Interviewer: A protein surface that mixes charged, polar and greasy groups poses a chemical problem: a binder has to cover the greasy parts while replacing the water that the others give up. Here the surface belongs to the acidic 26 kDa endochitinase of tomato, and the binder is a nanobody, numbered sequentially along its chain.

The target sequence is: QNAGSIVTRELFEQMLSFRNNDACPAKGFYTYDAFIAAANSFPGFGTAGDDTARKKEIAAFFGQTSHETNGGSAGTFTGGYCFVKQIEQSDRYYGRGPIQLTHQSNYERAGQGIGVGQELVNNPDLVATDPIISFKTAIWFWMTEQDNKPSCHNVIIGQWTPSPKDTAANRVPGYGVITNIINGQFECGMGPNTAAESRIGFYRRYCGMLNVPTGENLDCNNQKNFAQG

The starting binder is: QVQLVESGGGVVQPGRSLRLSCAASGFLSGIGAMGWYRQAPGKQRELVARIMTKTGETNYADSVKGRFTISRDNSKNTMYLQMNSLKPEDTAVYYCAAGEGKRDWDYTTHWGQGTQVTVSS

The predicted pose of the binder on its target:
Amino acid sequence: QNAGSIVTRELFEQMLSFRNNDACPAKGFYTYDAFIAAANSFPGFGTAGDDTARKKEIAAFFGQTSHETNGGSAGTFTGGYCFVKQIEQSDRYYGRGPIQLTHQSNYERAGQGIGVGQELVNNPDLVATDPIISFKTAIWFWMTEQDNKPSCHNVIIGQWTPSPKDTAANRVPGYGVITNIINGQFECGMGPNTAAESRIGFYRRYCGMLNVPTGENLDCNNQKNFAQG
Amino acid sequence: QVQLVESGGGVVQPGRSLRLSCAASGFLSGIGAMGWYRQAPGKQRELVARIMTKTGETNYADSVKGRFTISRDNSKNTMYLQMNSLKPEDTAVYYCAAGEGKRDWDYTTHWGQGTQVTVSS
């Protein structure tokens, strides 16, 4: 069993149909074969739980990563995977790849987690020049529990039970707490905002394409972020 | 590399106003949001107000909505928090914070040293 039983080449091309537009710096970079090669390195990704859980995970993963790489398709949520590198680069370890891997510590942890040791710290551009490594860093982040945060994987497949601290913070299972895991300090706990709505828009589109319901708790508008405890 | 310096804290009576400033310096091009946190004794740090640097979109904690206003002067790389109608429960150390774009601030949040605000009779 692998993610390819859900993400066919045809579905991948339909989901990410804008990525090869001439306006996209990512043109020619993100390929189906690279995605499948990367996904095969992570048992459980897109293969855990029943058919609904597996499809929701795929929709959620691509929903979040499409927002992170969005080329700006106003209201249609079709512009995912248009960028590889963060536009405004802050230091050597700026955002790269489908999850926009950022910060030296995350590059180091990802390098260990995908089996390339210190290579990502020593050459962070690998995340933007090797499409298999690029996808691997995103799937690694998705599958990894760290810093009192559940993995996005465990949340979407229904294997996360909120702790008392999570309950006090209004963190509940669903797509919304995944937004909180990824970027909660900027996007959660203060009512609606445009970035969080974009993540939801992509997710809804992909759930529609996979013919699965979105589930509950799509937003994090009332959740405290994980920096708050 | 990014440095944040707060000022404007002090002791004031309930109902009065204060304006906090946060001067930012260093390599700022990757900063996607700035905000003010506060921490009262024995409590966890609380996000009070946030401004997105590209869009200017602002958000506020319910406890301060309508009383506090966050703003930014891009020409001076300075963020402000105008605090009106102050209450004793606003007493805290206020921290300026800057985050690098699309990730949780826990890994890359730049913090100032904090400025004390005390609201008492």
């Amino acid at each position: 069993q692998n993610a390819g039983s859900i993400v066919t080449r045809e579905l991948f091309e339909q989901m990410l149909s804008f990525r090869n537009n001439d306006a996209c710096p990512a043109k020619g970079f993100y390929t189906y074969d690279a995605f499948i090669a990367a996904a095969n390195s992570f048992p459980g990704f897109g293969t855990a739980g029943d058919d609904t859980a597996r499809k929701k995970e795929i929709a959620a993963f691509f929903g979040q990563t499409s927002h992170e790489t969005n080329g700006g398709s106003a209201g249609t949520f079709t512009g995912g995977y248009c960028f590889v590198k963060q536009i405004e680069q802050s230091d050597r370890y700026y955002g790269r790849g489908p999850i926009q891997l950022t910060h030296q510590s995350n590059y180091e942890r990802a390098g260990q987690g995908i089996g390339v040791g210190q290579e990502l710290v020593n050459n962070p551009d690998l995340v933007a020049t090797d499409p298999i490594i690029s996808f691997k860093t995103a799937i690694w982040f998705w599958m990894t529990e760290q810093d009192n945060k559940p993995s996005c994987h465990n949340v979407i497949i229904g294997q996360w039970t909120p702790s008392p601290k999570d309950t006090a913070a209004n963190r509940v299972p669903g797509y919304g707490v995944i937004t909180n895991i990824i970027n909660g300090q900027f996007e959660c706990g203060m009512g609606p905002n445009t970035a969080a709505e974009s993540r939801i828009g992509f997710y809804r589109r992909y759930c529609g394409m996979l013919n699965v319901p979105t589930g509950e708790n799509l937003d994090c508008n009332n959740q405290k972020n994980f920096a708050q405890g | 590399q990014v440095q944040l310096v707060e000022s404007g804290g002090g002791v004031v009576q309930p109902g009065r106003s204060l304006r906090l400033s946060c001067a930012a310096s260093g390599f700022l091009s990757g900063i996607g949001a700035m905000g003010w946190y506060r921490q009262a004794p024995g409590k966890q740090r609380e996000l009070v107000a946030r401004i997105m640097t590209k869009t200017g979109e602002t958000n506020y904690a319910d406890s301060v909505k309508g009383r506090f206003t966050i703003s930014r002067d891009n020409s001076k790389n300075t963020m402000y928090l105008q605090m009106n109608s102050l209450k004793p429960e606003d007493t805290a150390v206020y921290y300026c914070a800057a985050g690098e774009g699309k990730r949780d601030w826990d890994y890359t949040t730049h913090w100032g040293q904090g400025t004390q605000v005390t609201v008492s009779s």

Designer: The structures and outcomes are all model predictions, so experiments might show something different. The starting binder has no reliable placement on the target. It is the first incumbent, the design to which each round's changes are applied until a variant outranks it.

Interviewer: What's the likely effect of A33I/R50W/E57L?

Designer: Likely no real change, with an equally poor ranking. Ile33 adds bulk in CDR1, while two CDR2 charges give way to hydrophobic side chains. The greasier surface produces no convincing pose, and the start stays.

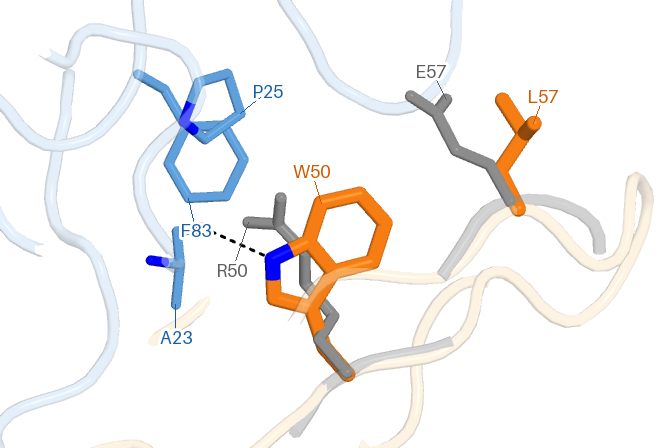
R50W/E57L near target Ala23, Pro25 and Phe83, with the old binder laid onto the new pose, old side chains gray, new ones orange and target residues blue. The close-ups each come from a single predicted structure, whose polar contacts are dashed; the text follows the consensus of the predictions, so the two can differ.

Interviewer: What would you expect from F27N?

Designer: Expect roughly unchanged, poor binding. A CDR1 aromatic ring becomes a small polar amide, but the placement remains uncertain, so Phe27 stays.

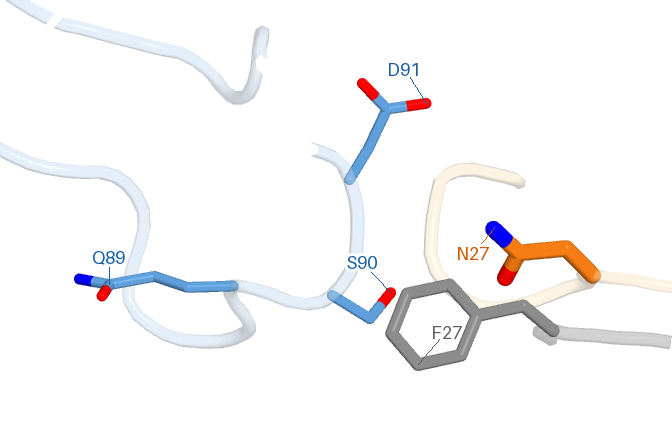
F27N beside target Gln89, Ser90 and Asp91.

Interviewer: What happens to binding with G101T?

Designer: It likely stays put. Threonine allows less backbone freedom than glycine and could stiffen CDR3, yet no dependable pose emerges. The change is dropped.

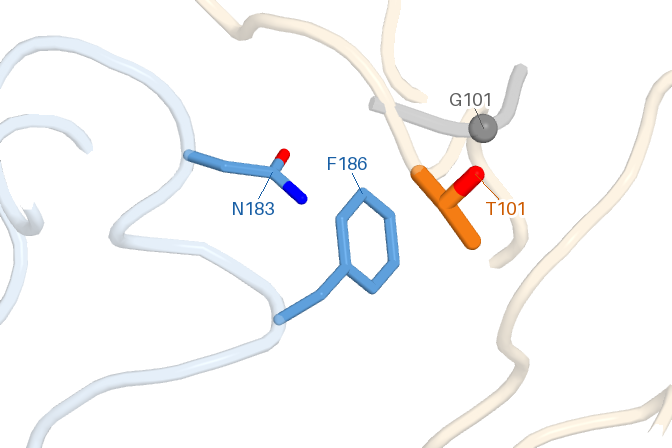
G101T with target Asn183 and Phe186.

Interviewer: Is R103K likely to gain or lose affinity?

Designer: Likely neither. Lysine keeps this CDR3 position positive, with an amine in place of arginine's flat guanidinium group. Neither version docks convincingly, and the incumbent stands.

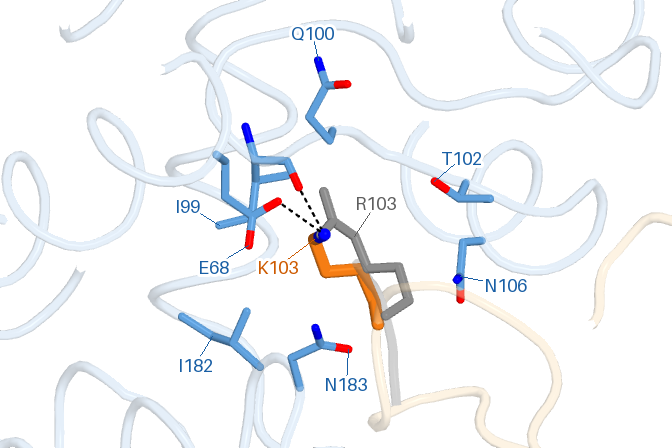
R103K among target Glu68, Gln100, Thr102 and Asn183.

Interviewer: Would E57S/N59I/K102N hurt how the binder sticks?

Designer: No, likely no real effect on an already poor design. The changes remove a negative charge from CDR2, add a hydrophobic group nearby and remove a positive charge from CDR3. There are no trustworthy contacts to interpret, and none of the three is kept.

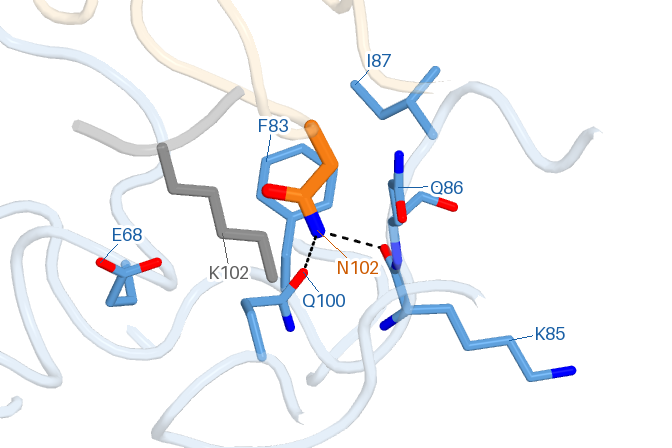
K102N near target Glu68, Phe83 and Gln86, with the old binder overlaid on the new pose.

Interviewer: What's the likely effect of K54N?

Designer: Likely no real change. A long, positive CDR2 side chain becomes shorter and neutral, leaving the binder just as poorly placed. Lys54 remains.

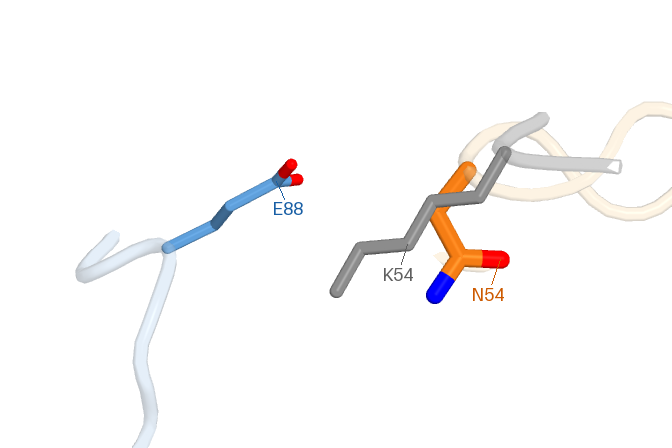
K54N alongside target Glu88.

Interviewer: What would you expect if G99L/G101V/R103I were applied?

Designer: Expect binding as poor as before. These aliphatic side chains make CDR3 more hydrophobic, which generally pays only when they meet a matching surface. No clear fit appears, so the start carries on.

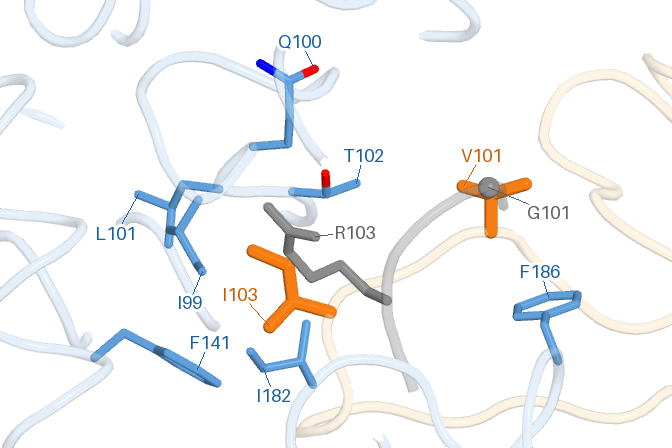
G101V/R103I with target Ile99, Phe141, Ile182 and Phe186.

Interviewer: What happens to binding in the D104H variant?

Designer: It likely stays about the same. An imidazole ring replaces a carboxylate in CDR3, but both poses are too uncertain to show what either group does. Asp104 is retained.

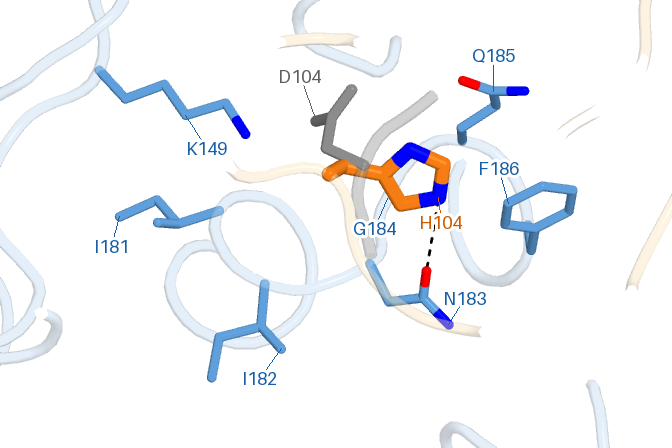
D104H near target Lys149, Asn183 and Gln185.

Interviewer: Is A33I/W105K/T108K likely to gain or lose affinity?

Designer: Likely neither; it ranks just as poorly. CDR1 gains a branched side chain, while CDR3 loses a large aromatic ring and gains two positive charges. The pose stays unresolved and the set is discarded.

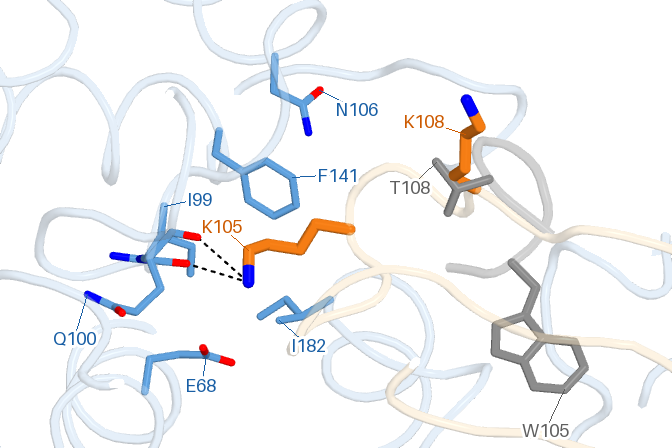
W105K/T108K near target Glu68, Phe141 and Ile182, with the old binder superimposed on the new pose.

Interviewer: Would T108Y hurt binding?

Designer: No, likely no real effect. Tyrosine keeps a hydroxyl at this CDR3 position and adds a broad ring, but the binder still finds no definite seat. The incumbent holds.

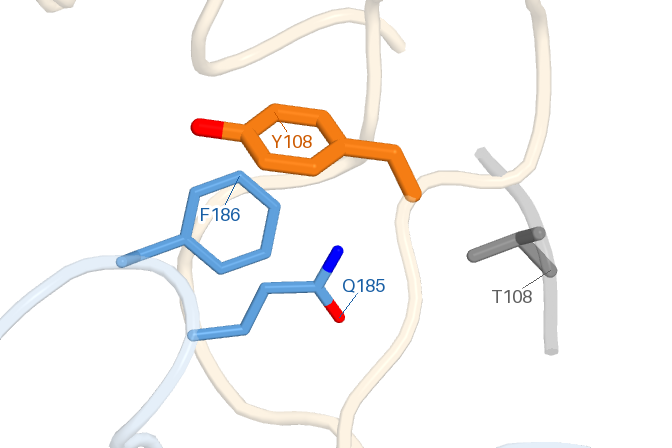
T108Y beside target Gln185 and Phe186, with the old binder laid onto the new pose.

Interviewer: What's the likely effect of K102Y?

Designer: Likely no real change. Trading a flexible cation for an aromatic ring in CDR3 does not establish a credible pose, so the start remains the incumbent.

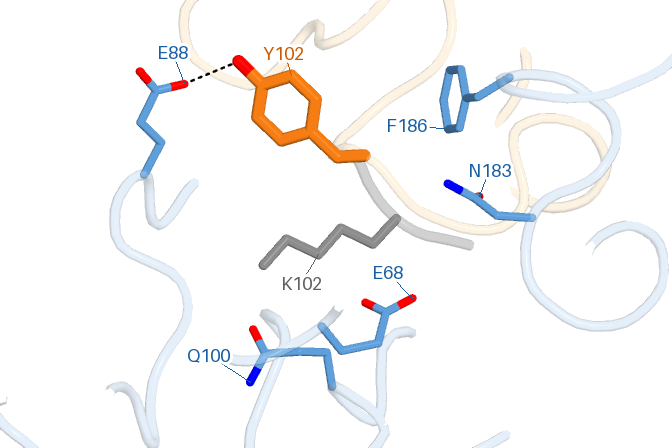
K102Y among target Glu68, Glu88, Asn183 and Phe186.

Interviewer: What would you expect from G99I/K102Y/R103N?

Designer: Expect stronger binding, probably. The binder now has a credible pose. In CDR3, Ile99 rests against target Gln185 and Phe186. Binder Tyr102 lies against target Gln86 and uses its own backbone to hydrogen-bond with target Asn183. Binder Asn103 only grazes the target, around Thr102, Asn183 and Phe186.

Isoleucine plausibly supplies a hydrophobic contact that glycine cannot, but no single change can take the credit. We know only that K102Y alone is not enough. All three enter the new incumbent.

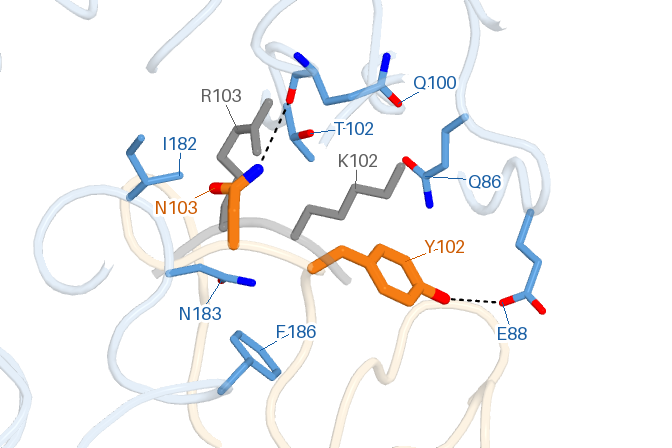
K102Y/R103N with target Gln86, Glu88, Thr102 and Asn183.

Interviewer: What happens to binding with A33M?

Designer: It likely goes up, and Met33 is carried forward. Both alanine and methionine at this CDR1 position touch target Phe186, but the longer, flexible chain may fit around the ring better.

There are apparent costs. Binder Arg50 and Met52 lose their packing against that ring, Arg50 loses a hydrogen bond to the backbone of target Gln185, and binder Asp106 comes close to the similarly charged target Asp91. The contacts alone therefore don't explain the gain.

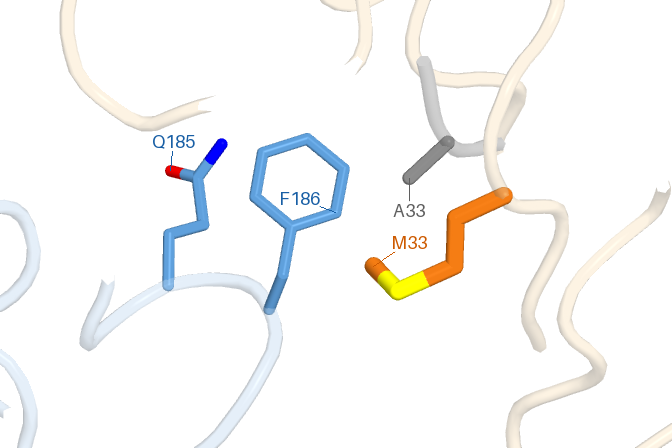
A33M beside target Gln185 and Phe186.

Interviewer: Is N103Y likely to gain or lose affinity?

Designer: Likely to lose it, so Asn103 stays. Where asparagine only brushes the target, tyrosine presses against target Thr102. Binder Met52 also regains contact with target Phe186, while binder Trp105 meets target Ile182 and hydrogen-bonds to the backbone of target Thr102. Added contacts don't account for a worse result, though the bulky ring may strain CDR3.

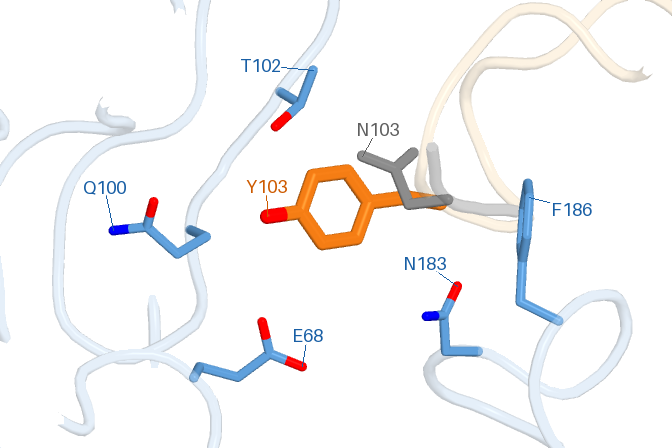
N103Y among target Gln100, Thr102, Asn183 and Phe186.

Interviewer: Would R50W hurt how the binder sticks?

Designer: Yes, it's predicted to hurt badly. In the incumbent, Arg50 of CDR2 hydrogen-bonds to the backbone of target Phe186, and with tryptophan the whole placement becomes unreliable. A rigid indole probably cannot reproduce the reach and bonding geometry of arginine. Arg50 is kept.

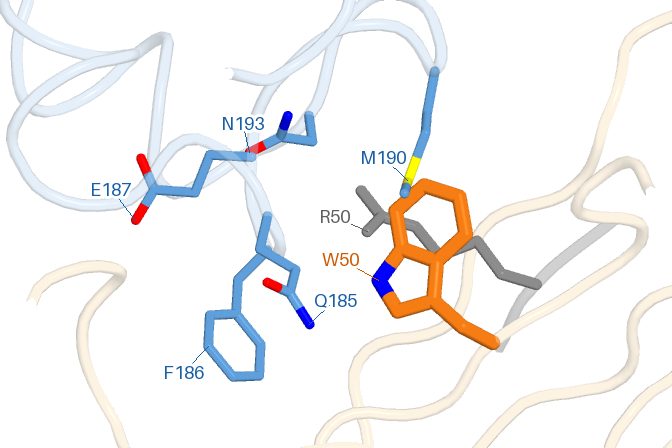
R50W near target Gln185, Phe186, Glu187 and Met190.

Interviewer: What's the likely effect of M33L/N103T/W105L?

Designer: Likely a large loss in binding. Beforehand, binder Met33 sits against target Phe186, binder Trp105 sits against target Phe141, and binder Asn103 makes only glancing contact. Afterward there is no dependable pose. The leucines may cover those aromatic rings less well, but their effects can't be separated from each other or from the threonine's. The incumbent stands.

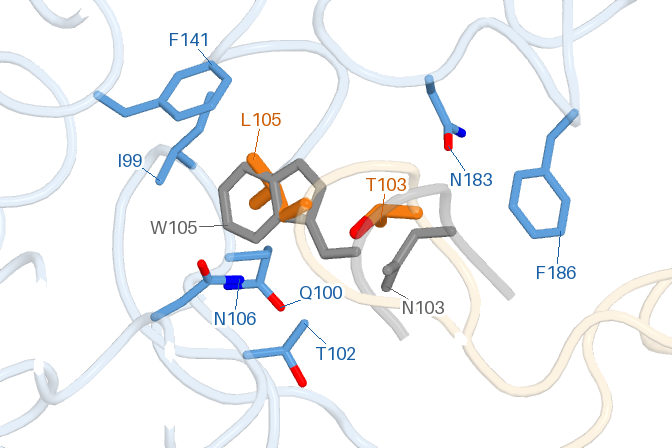
N103T/W105L with target Thr102, Phe141, Asn183 and Phe186.

Interviewer: What would you expect from K54Y/N103Y/D104Q?

Designer: Expect much weaker binding, so none of it is kept. Binder Lys54 forms a salt bridge with target Glu88. Binder Asp104 forms another with target Lys149, and nestles along target Asn183, Gly184 and Gln185 with hydrogen bonds involving the backbone. The variant removes both charges and no longer docks convincingly. Losing those pairings is a plausible cause, but N103Y is unfavorable by itself, so the blame can't be assigned.

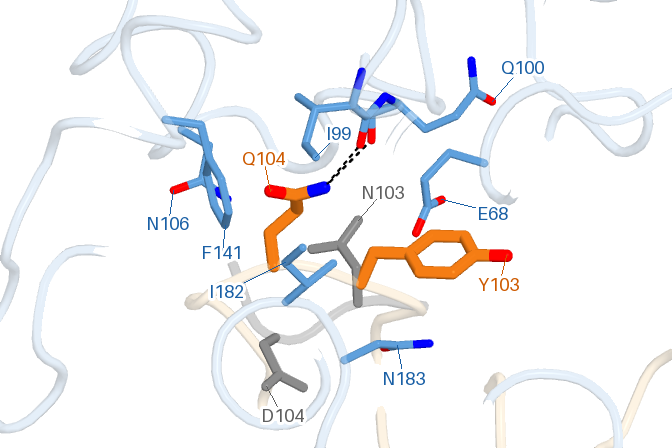
N103Y/D104Q near target Glu68, Phe141 and Asn183, with the old binder overlaid on the new pose.

Interviewer: What happens to binding in the W105Y variant?

Designer: It likely goes up by a large margin. Tryptophan at this CDR3 position leans on target Phe141. Tyrosine keeps that contact, adds one with target Ile182, and hydrogen-bonds to target Lys149 and the backbone of target Ile181. The site appears to suit a ring with a polar tip, which can cover hydrophobic surface and satisfy the polar groups at its edge. This variant becomes the incumbent.

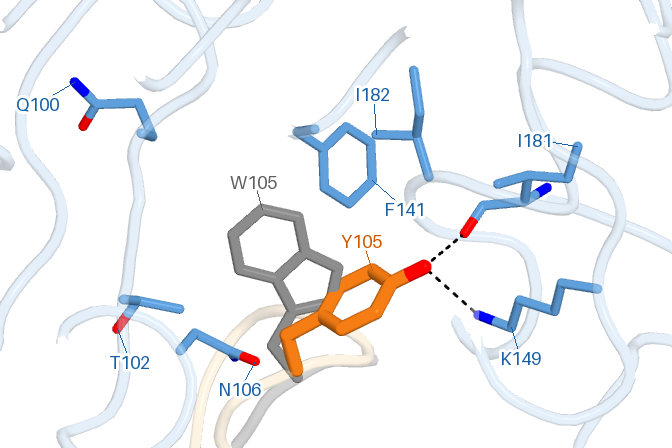
W105Y among target Phe141, Lys149, Ile181 and Ile182.

Interviewer: Is R50Y/Y105L/D106L likely to gain or lose affinity?

Designer: Likely to lose a great deal, and the pose becomes doubtful. The changes replace binder Arg50, which bonds to the backbone of target Phe186, and strip binder Tyr105 of its ring and hydroxyl. They also remove binder Asp106, which sits uncomfortably near target Asp91 but hydrogen-bonds to target Thr102 and touches target His103. Any relief of repulsion seems outweighed, though no change is isolated here. The incumbent stays.

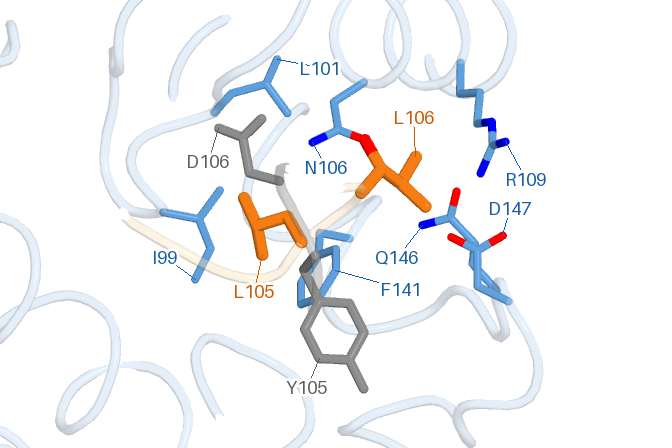
Y105L/D106L near target Leu101, Arg109 and Phe141, with the old binder superimposed on the new pose.

Interviewer: Which design ranks best overall?

Designer: The one carrying A33M/G99I/K102Y/R103N/W105Y. Its predicted binding is far better than the start's, with moderate confidence in the modelled interface.

Its sequence is: QVQLVESGGGVVQPGRSLRLSCAASGFLSGIGMMGWYRQAPGKQRELVARIMTKTGETNYADSVKGRFTISRDNSKNTMYLQMNSLKPEDTAVYYCAAIEGYNDYDYTTHWGQGTQVTVSS

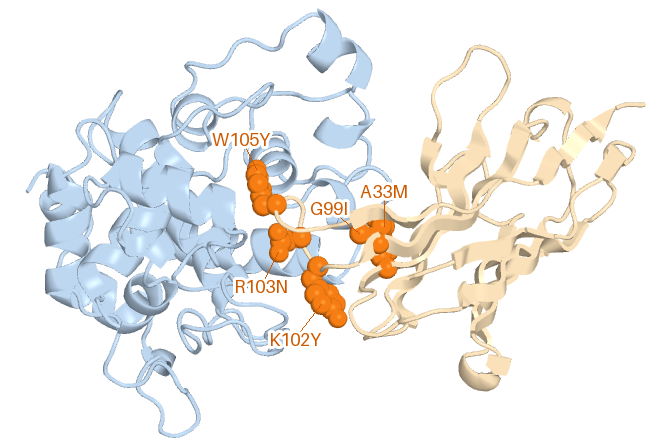
The whole final complex, with the target pale blue, the binder pale orange and side chains that differ from the start as orange spheres.

Interviewer: What does this target want from a binder?

Designer: The predictions favor hydrophobic cover for target Phe186, supplied by binder Met33 and Ile99, and a hydroxyl-bearing ring at binder position 105 against target Phe141 and Ile182. They also favor arginine at binder position 50, reaching the target backbone. Met33, Arg50 and Tyr105 have the clearest support, since single changes test each one.

Around them, the modelled interface is largely polar. Binder Lys54 offers a positive charge and binder Tyr102 a hydrogen bond to target Glu88. Binder Asp104 bonds along target Asn183 to Gln185, binder Asp106 to target Thr102, and binder Glu57 and Asn59 to target Thr194 and Pro192 respectively. Their individual worth is less certain.

The predictions favor modest asparagine over bulky tyrosine at binder position 103, even though tyrosine brings more contact. They argue against tryptophan at binder position 50, and against combined changes that remove the salt-bridging charges or put leucine in place of the ring at 105.